Substitutions in a nanobody modelled against a tRNA-binding protein

The target was a tRNA-binding protein with the sequence: MLSWEDFKKVEMRVGTVLRASAFSEARSPAYKIEIDMGELGILKTSAQITELYNTDDLVGKQVIAVVNFPKKQIANFMSECLILGVLGDDKGVTLLTADKPVKNGSLIG

The starting nanobody, numbered sequentially along its chain, was: DVQLVESGGGLVQAGGSLRLSCAASGFTFRSSNMYWGRQAPGKGREWVSGIQDYSGSKAYASSVKGRFTISRDNAKNTLYLQMNNLKPEDTALYYCVKIDLKGPGTTPTGGPNSYWGQGTQVTVSS

The two are predicted to dock like this:
Amino acid sequence: MLSWEDFKKVEMRVGTVLRASAFSEARSPAYKIEIDMGELGILKTSAQITELYNTDDLVGKQVIAVVNFPKKQIANFMSECLILGVLGDDKGVTLLTADKPVKNGSLIG
Amino acid sequence: DVQLVESGGGLVQAGGSLRLSCAASGFTFRSSNMYWGRQAPGKGREWVSGIQDYSGSKAYASSVKGRFTISRDNAKNTLYLQMNNLKPEDTALYYCVKIDLKGPGTTPTGGPNSYWGQGTQVTVSS
């Protein structure tokens, strides 16, 4: 049974993608992504979103990410957040975004 | 025509300070998200700091947080970077950058999503 306290443990925020590039060290096709998360800083992550998005398409896009996982070292890359996407679609992962432009670092509830 | 002209670079000893300026024209400056990037010799470009248009929200790379301060003067169409306690690893060509925000339903236009100036050199000696 999910509680309100459980839901609040997952800290999700909006950020703006500044750069995406190929992540050649990854075992599956993925991009390295840098995100402006406002007061939380400029965070790095990777995402397996190469089926529906080119790297240029991602620059300037606002995304939603979980920001309170422990940092994870992947080869020479330190992952600092997890971008949210729609799973289970045969076309690939579709990203979530805010319907209108918002302040970077804004909380999701 | 987007134009971004950086200035204020130079040679400085470690521990010193510099203030970079970026004169912007050809777009509505006050409504734009503005960033500083840098590129050290033989390295890729890296992000340094950003400031969001209407919120004034500031972001810093972990390597510069607490030492660098981004600011903007919308009346003068000017972006600034105050750099304190400079280190040799801050040596780089510093770029003023405009990033176009993409919203939901935005049709791809084929234009660039980021615009970079020519850069201003910062050299920090030990």

All structures described here, and every gain, loss or neutral effect, were estimated by computation rather than measured.

1. The first design introduced Tyr54→Asn, Ser57→Thr, Ala59→Ile and Ile99→Ala into the starting nanobody, which served as the initial reference. In CDR2, Tyr54 had no consistent contact, Ser57 rested against target Lys103 and Ala59 against target Gly38; in CDR3, Ile99 met target Val59. The calculation strongly disfavored the combination and found no reliable binding orientation. Crowding by the branched CDR2 side chains, or loss of nonpolar contact at position 99, may have been responsible.

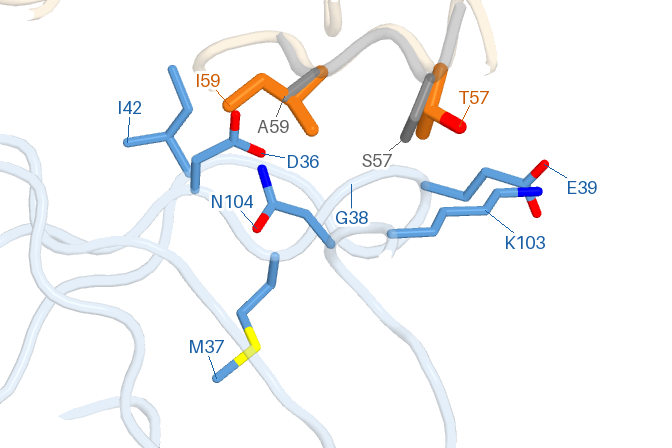
Ala59→Ile and Ser57→Thr are laid onto the reference pose near target Gly38 and Lys103, with old side chains gray, new ones orange and target residues blue. Here and below, any dashes link polar atoms that lie close in one sampled model; the text counts only contacts that most of the models share.

2. Tyr35→Leu, Lys58→Ser, Lys102→Ala and Pro104→Arg were made together. Tyr35, in CDR1, lay against target Leu18 and Asp36 and hydrogen-bonded to the latter, while Lys58 only grazed target Gly38 and Glu39. In CDR3, Lys102 bonded to the backbone of target Asp57 and Gly60, and Pro104 contacted target Thr97 and Asp99. Predicted affinity decreased sharply, and the complex became poorly defined. Leucine and alanine lacked side-chain hydrogen-bond donors, one plausible cause.

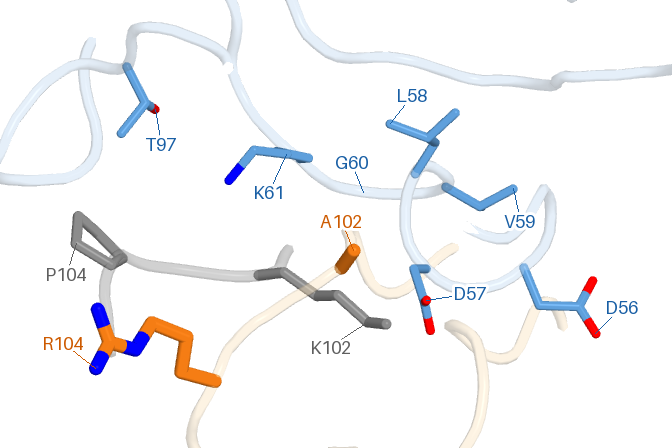
Lys102→Ala and Pro104→Arg appear on the reference pose with target Asp57, Gly60 and Thr97.

3. Tyr35→His and Lys58→Tyr replaced the partner of target Leu18 and Asp36 and a peripheral neighbor of target Gly38 and Glu39. This design ranked far lower than the reference, and its contacts could not be assigned. Although aromatic and polar, histidine may have been too short to reach the carboxylate as the tyrosine hydroxyl had; an effect of position 58 could not be excluded.

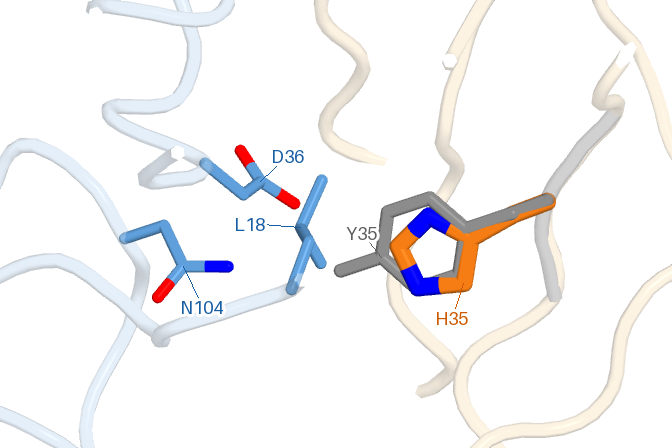
Tyr35→His is placed on the reference pose beside target Leu18 and Asp36.

4. Lys58→Tyr, at the interface margin, was next combined with Ile99→Arg, Asp100→Ile and Leu101→Ile in CDR3. Ile99 had contacted target Val59, Asp100 had brushed target Val59 and Gly60, and Leu101 had rested on target Gln62 and Pro101. The set was predicted to be severely damaging, with no dependable arrangement of the two chains. A long, charged arginine probably suited the nonpolar valine poorly, though it was not tested alone.

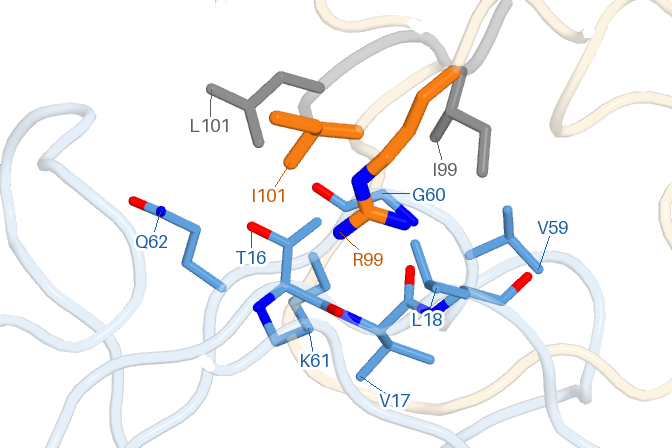
Leu101→Ile and Ile99→Arg are overlaid on the reference near target Val59 and Gln62.

5. Lys58→Ile and Pro104→Asn exchanged a lysine that skirted target Gly38 and Glu39 and a proline seated against target Thr97 and Asp99. Predicted affinity increased, and this design became the reference. Ile58 remained marginal, but binder Asn104 hydrogen-bonded to the backbone of target Ala98 and Asp99. Elsewhere in the binder, Ser57 gained a bond to the backbone of target Asn104, Lys102 settled against target Asp57, and Leu101 traded target Gln62 for Thr16. An amide can pair with exposed loop backbone in a way that proline's ring cannot, which may have contributed, although neither substitution was isolated.

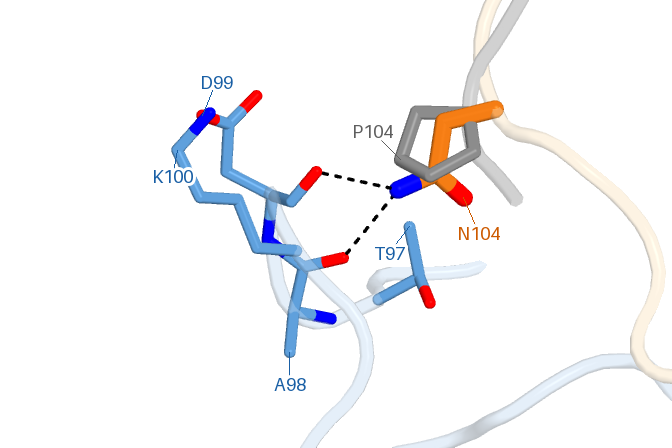
Pro104→Asn is shown beside target Thr97, Ala98 and Asp99.

6. The new reference received Tyr35→Arg, Ser57→Asp, Ile58→Phe and Leu101→Phe. Tyr35 still engaged target Leu18 and Asp36, Ser57 met target Lys103 and Asn104, Ile58 remained peripheral, and Leu101 touched target Thr16. The design ranked much lower and yielded no credible complex. Arginine near an aspartate and aspartate near a lysine looked complementary, but side-chain shape may have mattered more than charge.

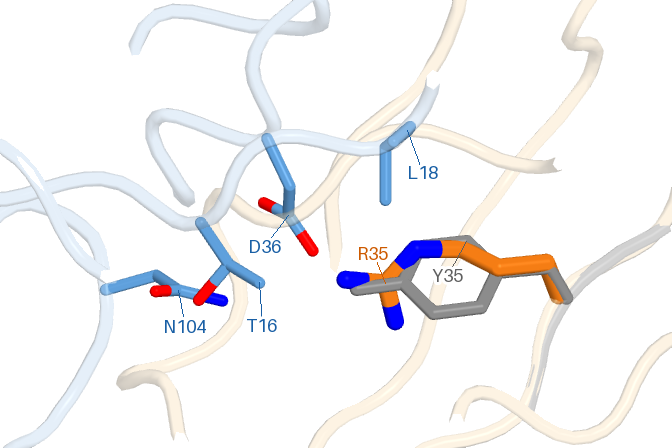
Tyr35→Arg appears on the reference pose with target Leu18 and Asp36.

7. Ala59→Gln and Lys102→Trp enlarged two side chains. Ala59 sat against target Gly38 and Gly41, while Lys102 lay along target Asp57 and Gly60 and bonded to the backbone of target Asp56 and Gly60. The pair was heavily disfavored by the calculation, leaving the binder's position uncertain. The close approach to two glycines perhaps left little room for glutamine, and a rigid indole was unlikely to imitate lysine's flexible, charged chain.

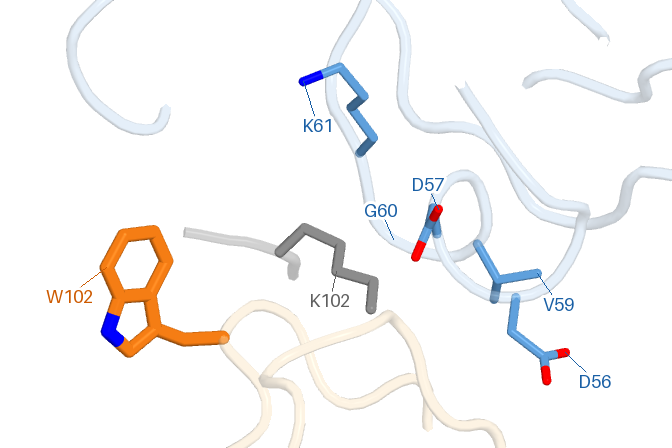
Lys102→Trp is laid onto the reference near target Asp56, Asp57 and Gly60.

8. Ile99→Asn and Ser114→Trp altered two CDR3 residues with only light contacts in the reference: Ile99 with target Leu18, Val59 and Gly60, and Ser114 with target Val59. A large decrease in predicted affinity followed, without a trustworthy model of the interface. Such faint contacts did not readily explain it. Possibly Ile99 supported the loop's shape, or tryptophan was too bulky.

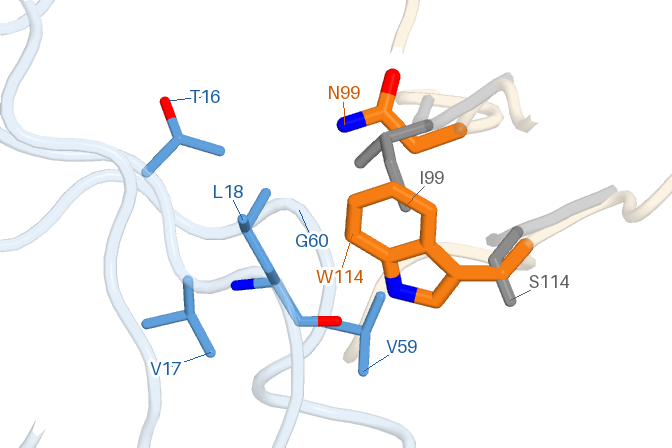
Ser114→Trp and Ile99→Asn are placed on the reference pose by target Leu18 and Val59.

9. This design carried Tyr35→Arg, Ser57→Gln, Leu101→Phe and Asn104→Ser. On the target, the replaced residues had respectively contacted Leu18 and Asp36, Lys103 and Asn104, Thr16, and the backbone of Ala98 and Asp99. It ranked far below the reference, and no clear binding mode emerged. Changing three hydrogen-bonding side chains at once probably disturbed too many distance-sensitive interactions, even though their replacements were polar.

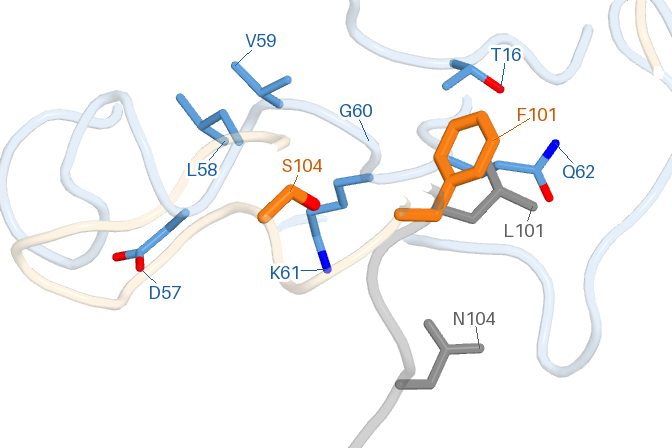
Leu101→Phe and Asn104→Ser are overlaid on the reference with target Thr16, Gly60 and Gln62.

10. Ser55→Ala, Ser57→His, Lys102→Asp and Ser114→Met were then introduced. Both CDR2 serines touched target Lys103, Lys102 lay against target Asp57 and Gly60, and Ser114 skimmed target Val59. These substitutions were predicted to be highly damaging, and the new contacts were indeterminate. Reversing the charge at position 102 plausibly caused repulsion from Asp56 and Asp57 in the target's short helix.

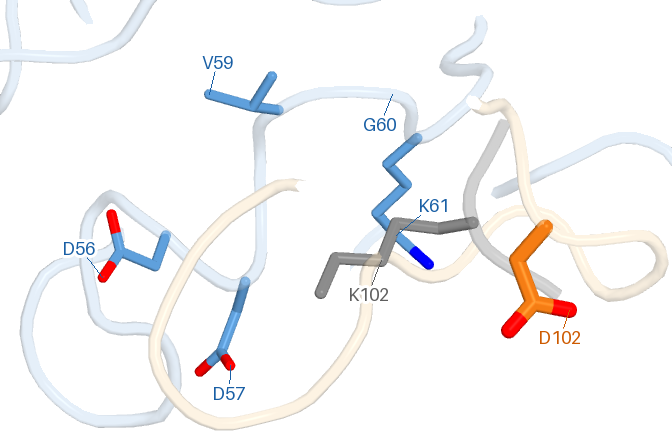
Lys102→Asp appears on the reference pose beside target Asp56, Asp57 and Lys61.

11. Tyr35→Phe and Lys102→Arg were accompanied by Ala59→Ile and Asn104→His. Tyr35 had hydrogen-bonded to target Asp36, Lys102 and binder Asn104 had bonded to target backbone, and Ala59 had faced target Gly38 and Gly41. Predicted affinity decreased greatly, and no orientation was well supported. Even the conservative exchanges may have been costly, since phenylalanine lacked the hydroxyl for Asp36, but crowding at position 59 was equally plausible.

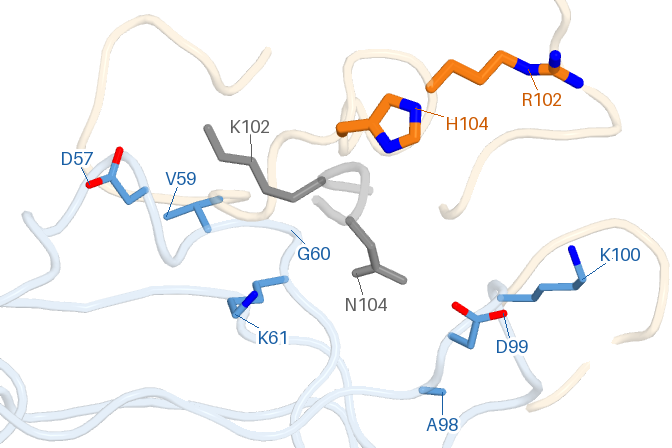
Lys102→Arg and Asn104→His are laid onto the reference near target Asp57, Gly60 and Asp99.

12. Tyr35→Asn, Ser57→Thr, Leu101→Gln and Asn104→Ser placed neutral polar groups at four contact positions. The old residues had met, in order, target Leu18 and Asp36, Lys103 and Asn104, Thr16, and Ala98 and Asp99. The calculation strongly disfavored this design and could not place it reliably. Removing the tyrosine ring and the leucine presumably sacrificed nonpolar packing that amides could not replace.

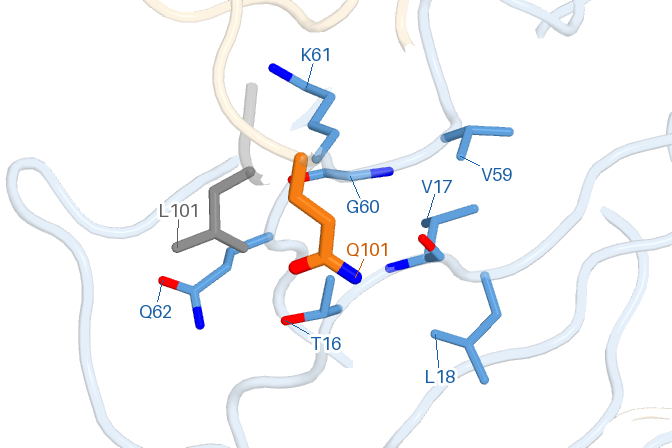
Leu101→Gln is placed on the reference pose near target Thr16 and Gln62.

13. The next design combined Ser57→Leu, Ala59→Leu, Ile99→Thr and Leu101→Phe. Ser57 had bonded to the backbone of target Asn104, Ala59 had adjoined target Gly38 and Gly41, Ile99 had grazed target Leu18 and Val59, and Leu101 had touched target Thr16. It ranked much lower, with the interface unresolved. Three of the side chains grew and the Ser57 hydroxyl disappeared, suggesting that added hydrophobic bulk did not compensate for a poorer fit.

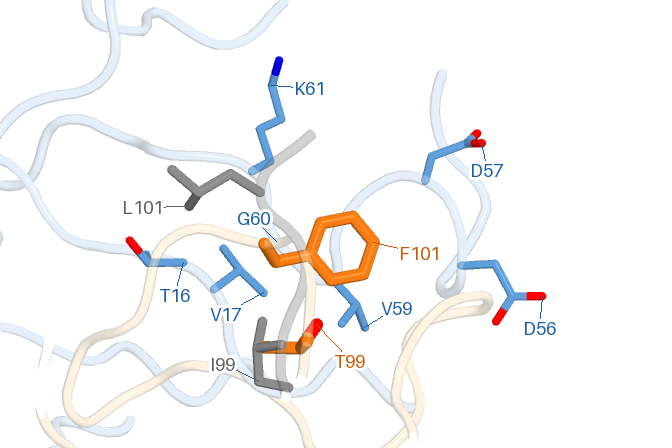
Leu101→Phe and Ile99→Thr are overlaid on the reference with target Thr16, Val59 and Gly60.

14. Lys102→Gly and Asn104→Pro changed two CDR3 residues that bonded to target backbone, the first at Asp56 and Gly60 and the second at Ala98 and Asp99. The pair was predicted to be very damaging and gave no convincing complex. Because the starting nanobody had accommodated Pro104, suspicion fell mainly on glycine, which removed the lysine's side-chain contacts and may have loosened the loop.

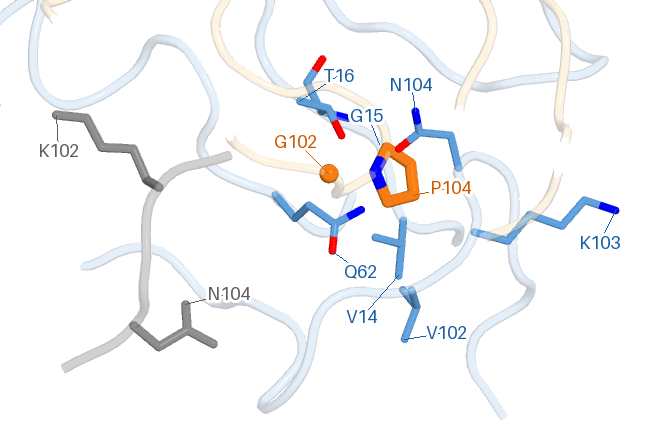
Lys102→Gly and Asn104→Pro appear on the reference pose with target Thr16, Gln62 and Val102.

15. Asp100→Asn, Gly103→Ile, Asn104→Pro and Ser114→Ile all fell within CDR3. Asp100 and Ser114 had lightly touched target Val59, Gly103 had no persistent partner, and binder Asn104 had bonded to target Ala98 and Asp99. The design was favored by the calculation and replaced the reference. Ile103 now packed against target Pro101, whereas Asn100, Pro104 and Ile114 made only glancing contacts. Binder Leu101 returned from target Thr16 to Gln62, and binder Asn113 lost its bond to the backbone of target Val59. New nonpolar contact with the target's proline ring may have outweighed the hydrogen bonds lost at positions 104 and 113, although the four contributions could not be separated.

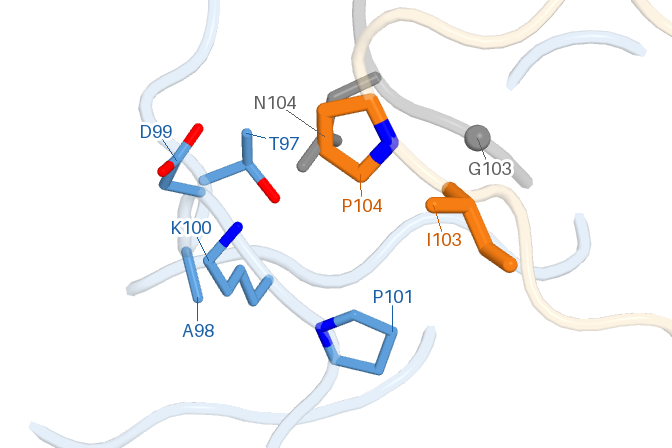
Asn104→Pro and Gly103→Ile are shown with target Thr97, Asp99 and Pro101.

16. Ser31→Asp in CDR1 and Tyr54→Gly in CDR2 replaced residues with no sustained contact with the target. Predicted affinity was essentially unchanged, so the reference was retained. Neither new residue engaged the target, although binder Ser55 gained contact with target Lys103. The substitutions were probably tolerated because both lay outside the interface.

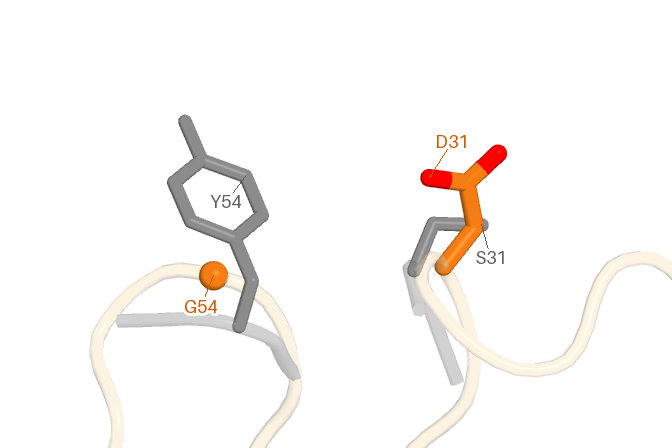
Ser31→Asp and Tyr54→Gly are shown with no target residue near enough to be drawn.

17. Tyr35→Asn was joined by Ile99→Met, Lys102→Asn and Ile103→Phe. In the reference, Tyr35 met target Leu18 and Asp36, Ile99 also rested on Leu18, Lys102 ran along target Asp57, Gly60 and Lys61, and Ile103 covered target Pro101. This design ranked far lower and had no well-defined bound structure. The short asparagines were unlikely to span the surfaces covered by tyrosine and lysine, and the reshaped hydrophobic residues may have added to the loss.

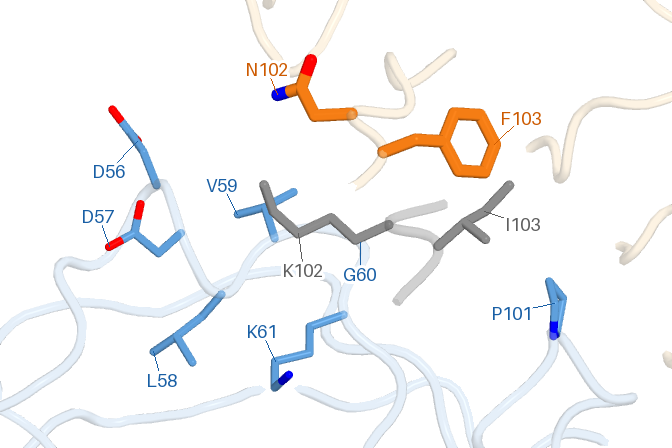
Lys102→Asn and Ile103→Phe are laid onto the reference near target Asp57, Lys61 and Pro101.

Design 15 was the best overall and ranked far higher than the starting nanobody, with a confidently predicted interface. It retained Lys58→Ile, Asp100→Asn, Gly103→Ile and Ser114→Ile, position 104 having reverted to proline.

Its sequence was: DVQLVESGGGLVQAGGSLRLSCAASGFTFRSSNMYWGRQAPGKGREWVSGIQDYSGSIAYASSVKGRFTISRDNAKNTLYLQMNNLKPEDTALYYCVKINLKIPGTTPTGGPNIYWGQGTQVTVSS

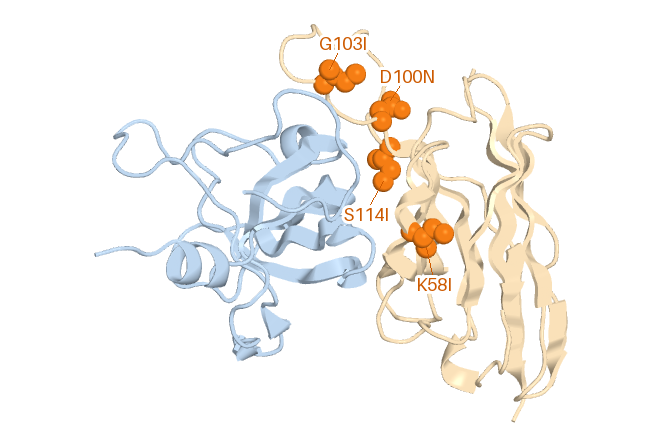
The final complex is shown with the target pale blue, the binder pale orange and side chains differing from the start as orange spheres.

Taken together, the predictions favored a binder that combined compact nonpolar packing with hydrogen bonds to target backbone. Binder Tyr35, Trp47 and Ile99 gathered around target Leu18, with the tyrosine also bonding to target Asp36. Binder Arg45, Gln52 and Asn113, never varied, added hydrogen bonds to target Arg19, to Val102 and Asn104, and to Asp56, respectively. In CDR2, the preferred designs kept small residues: serine at 57 beside target Lys103 and Asn104, and alanine at 59 against target Gly38 and Gly41. In CDR3, the best had lysine at 102 along target Asp57, Gly60 and Lys61, and aliphatic Leu101 and Ile103 against target Pro101.

The calculations left room for change at peripheral binder positions 31, 54, 58, 100 and 114, and accepted proline or asparagine at 104. They disfavored every design that replaced binder Tyr35, Ile99, Leu101 or Lys102, or enlarged Ser57 or Ala59, although none of these substitutions was tested singly. The predictions therefore favored preserving that core and seeking additional contact at its edge.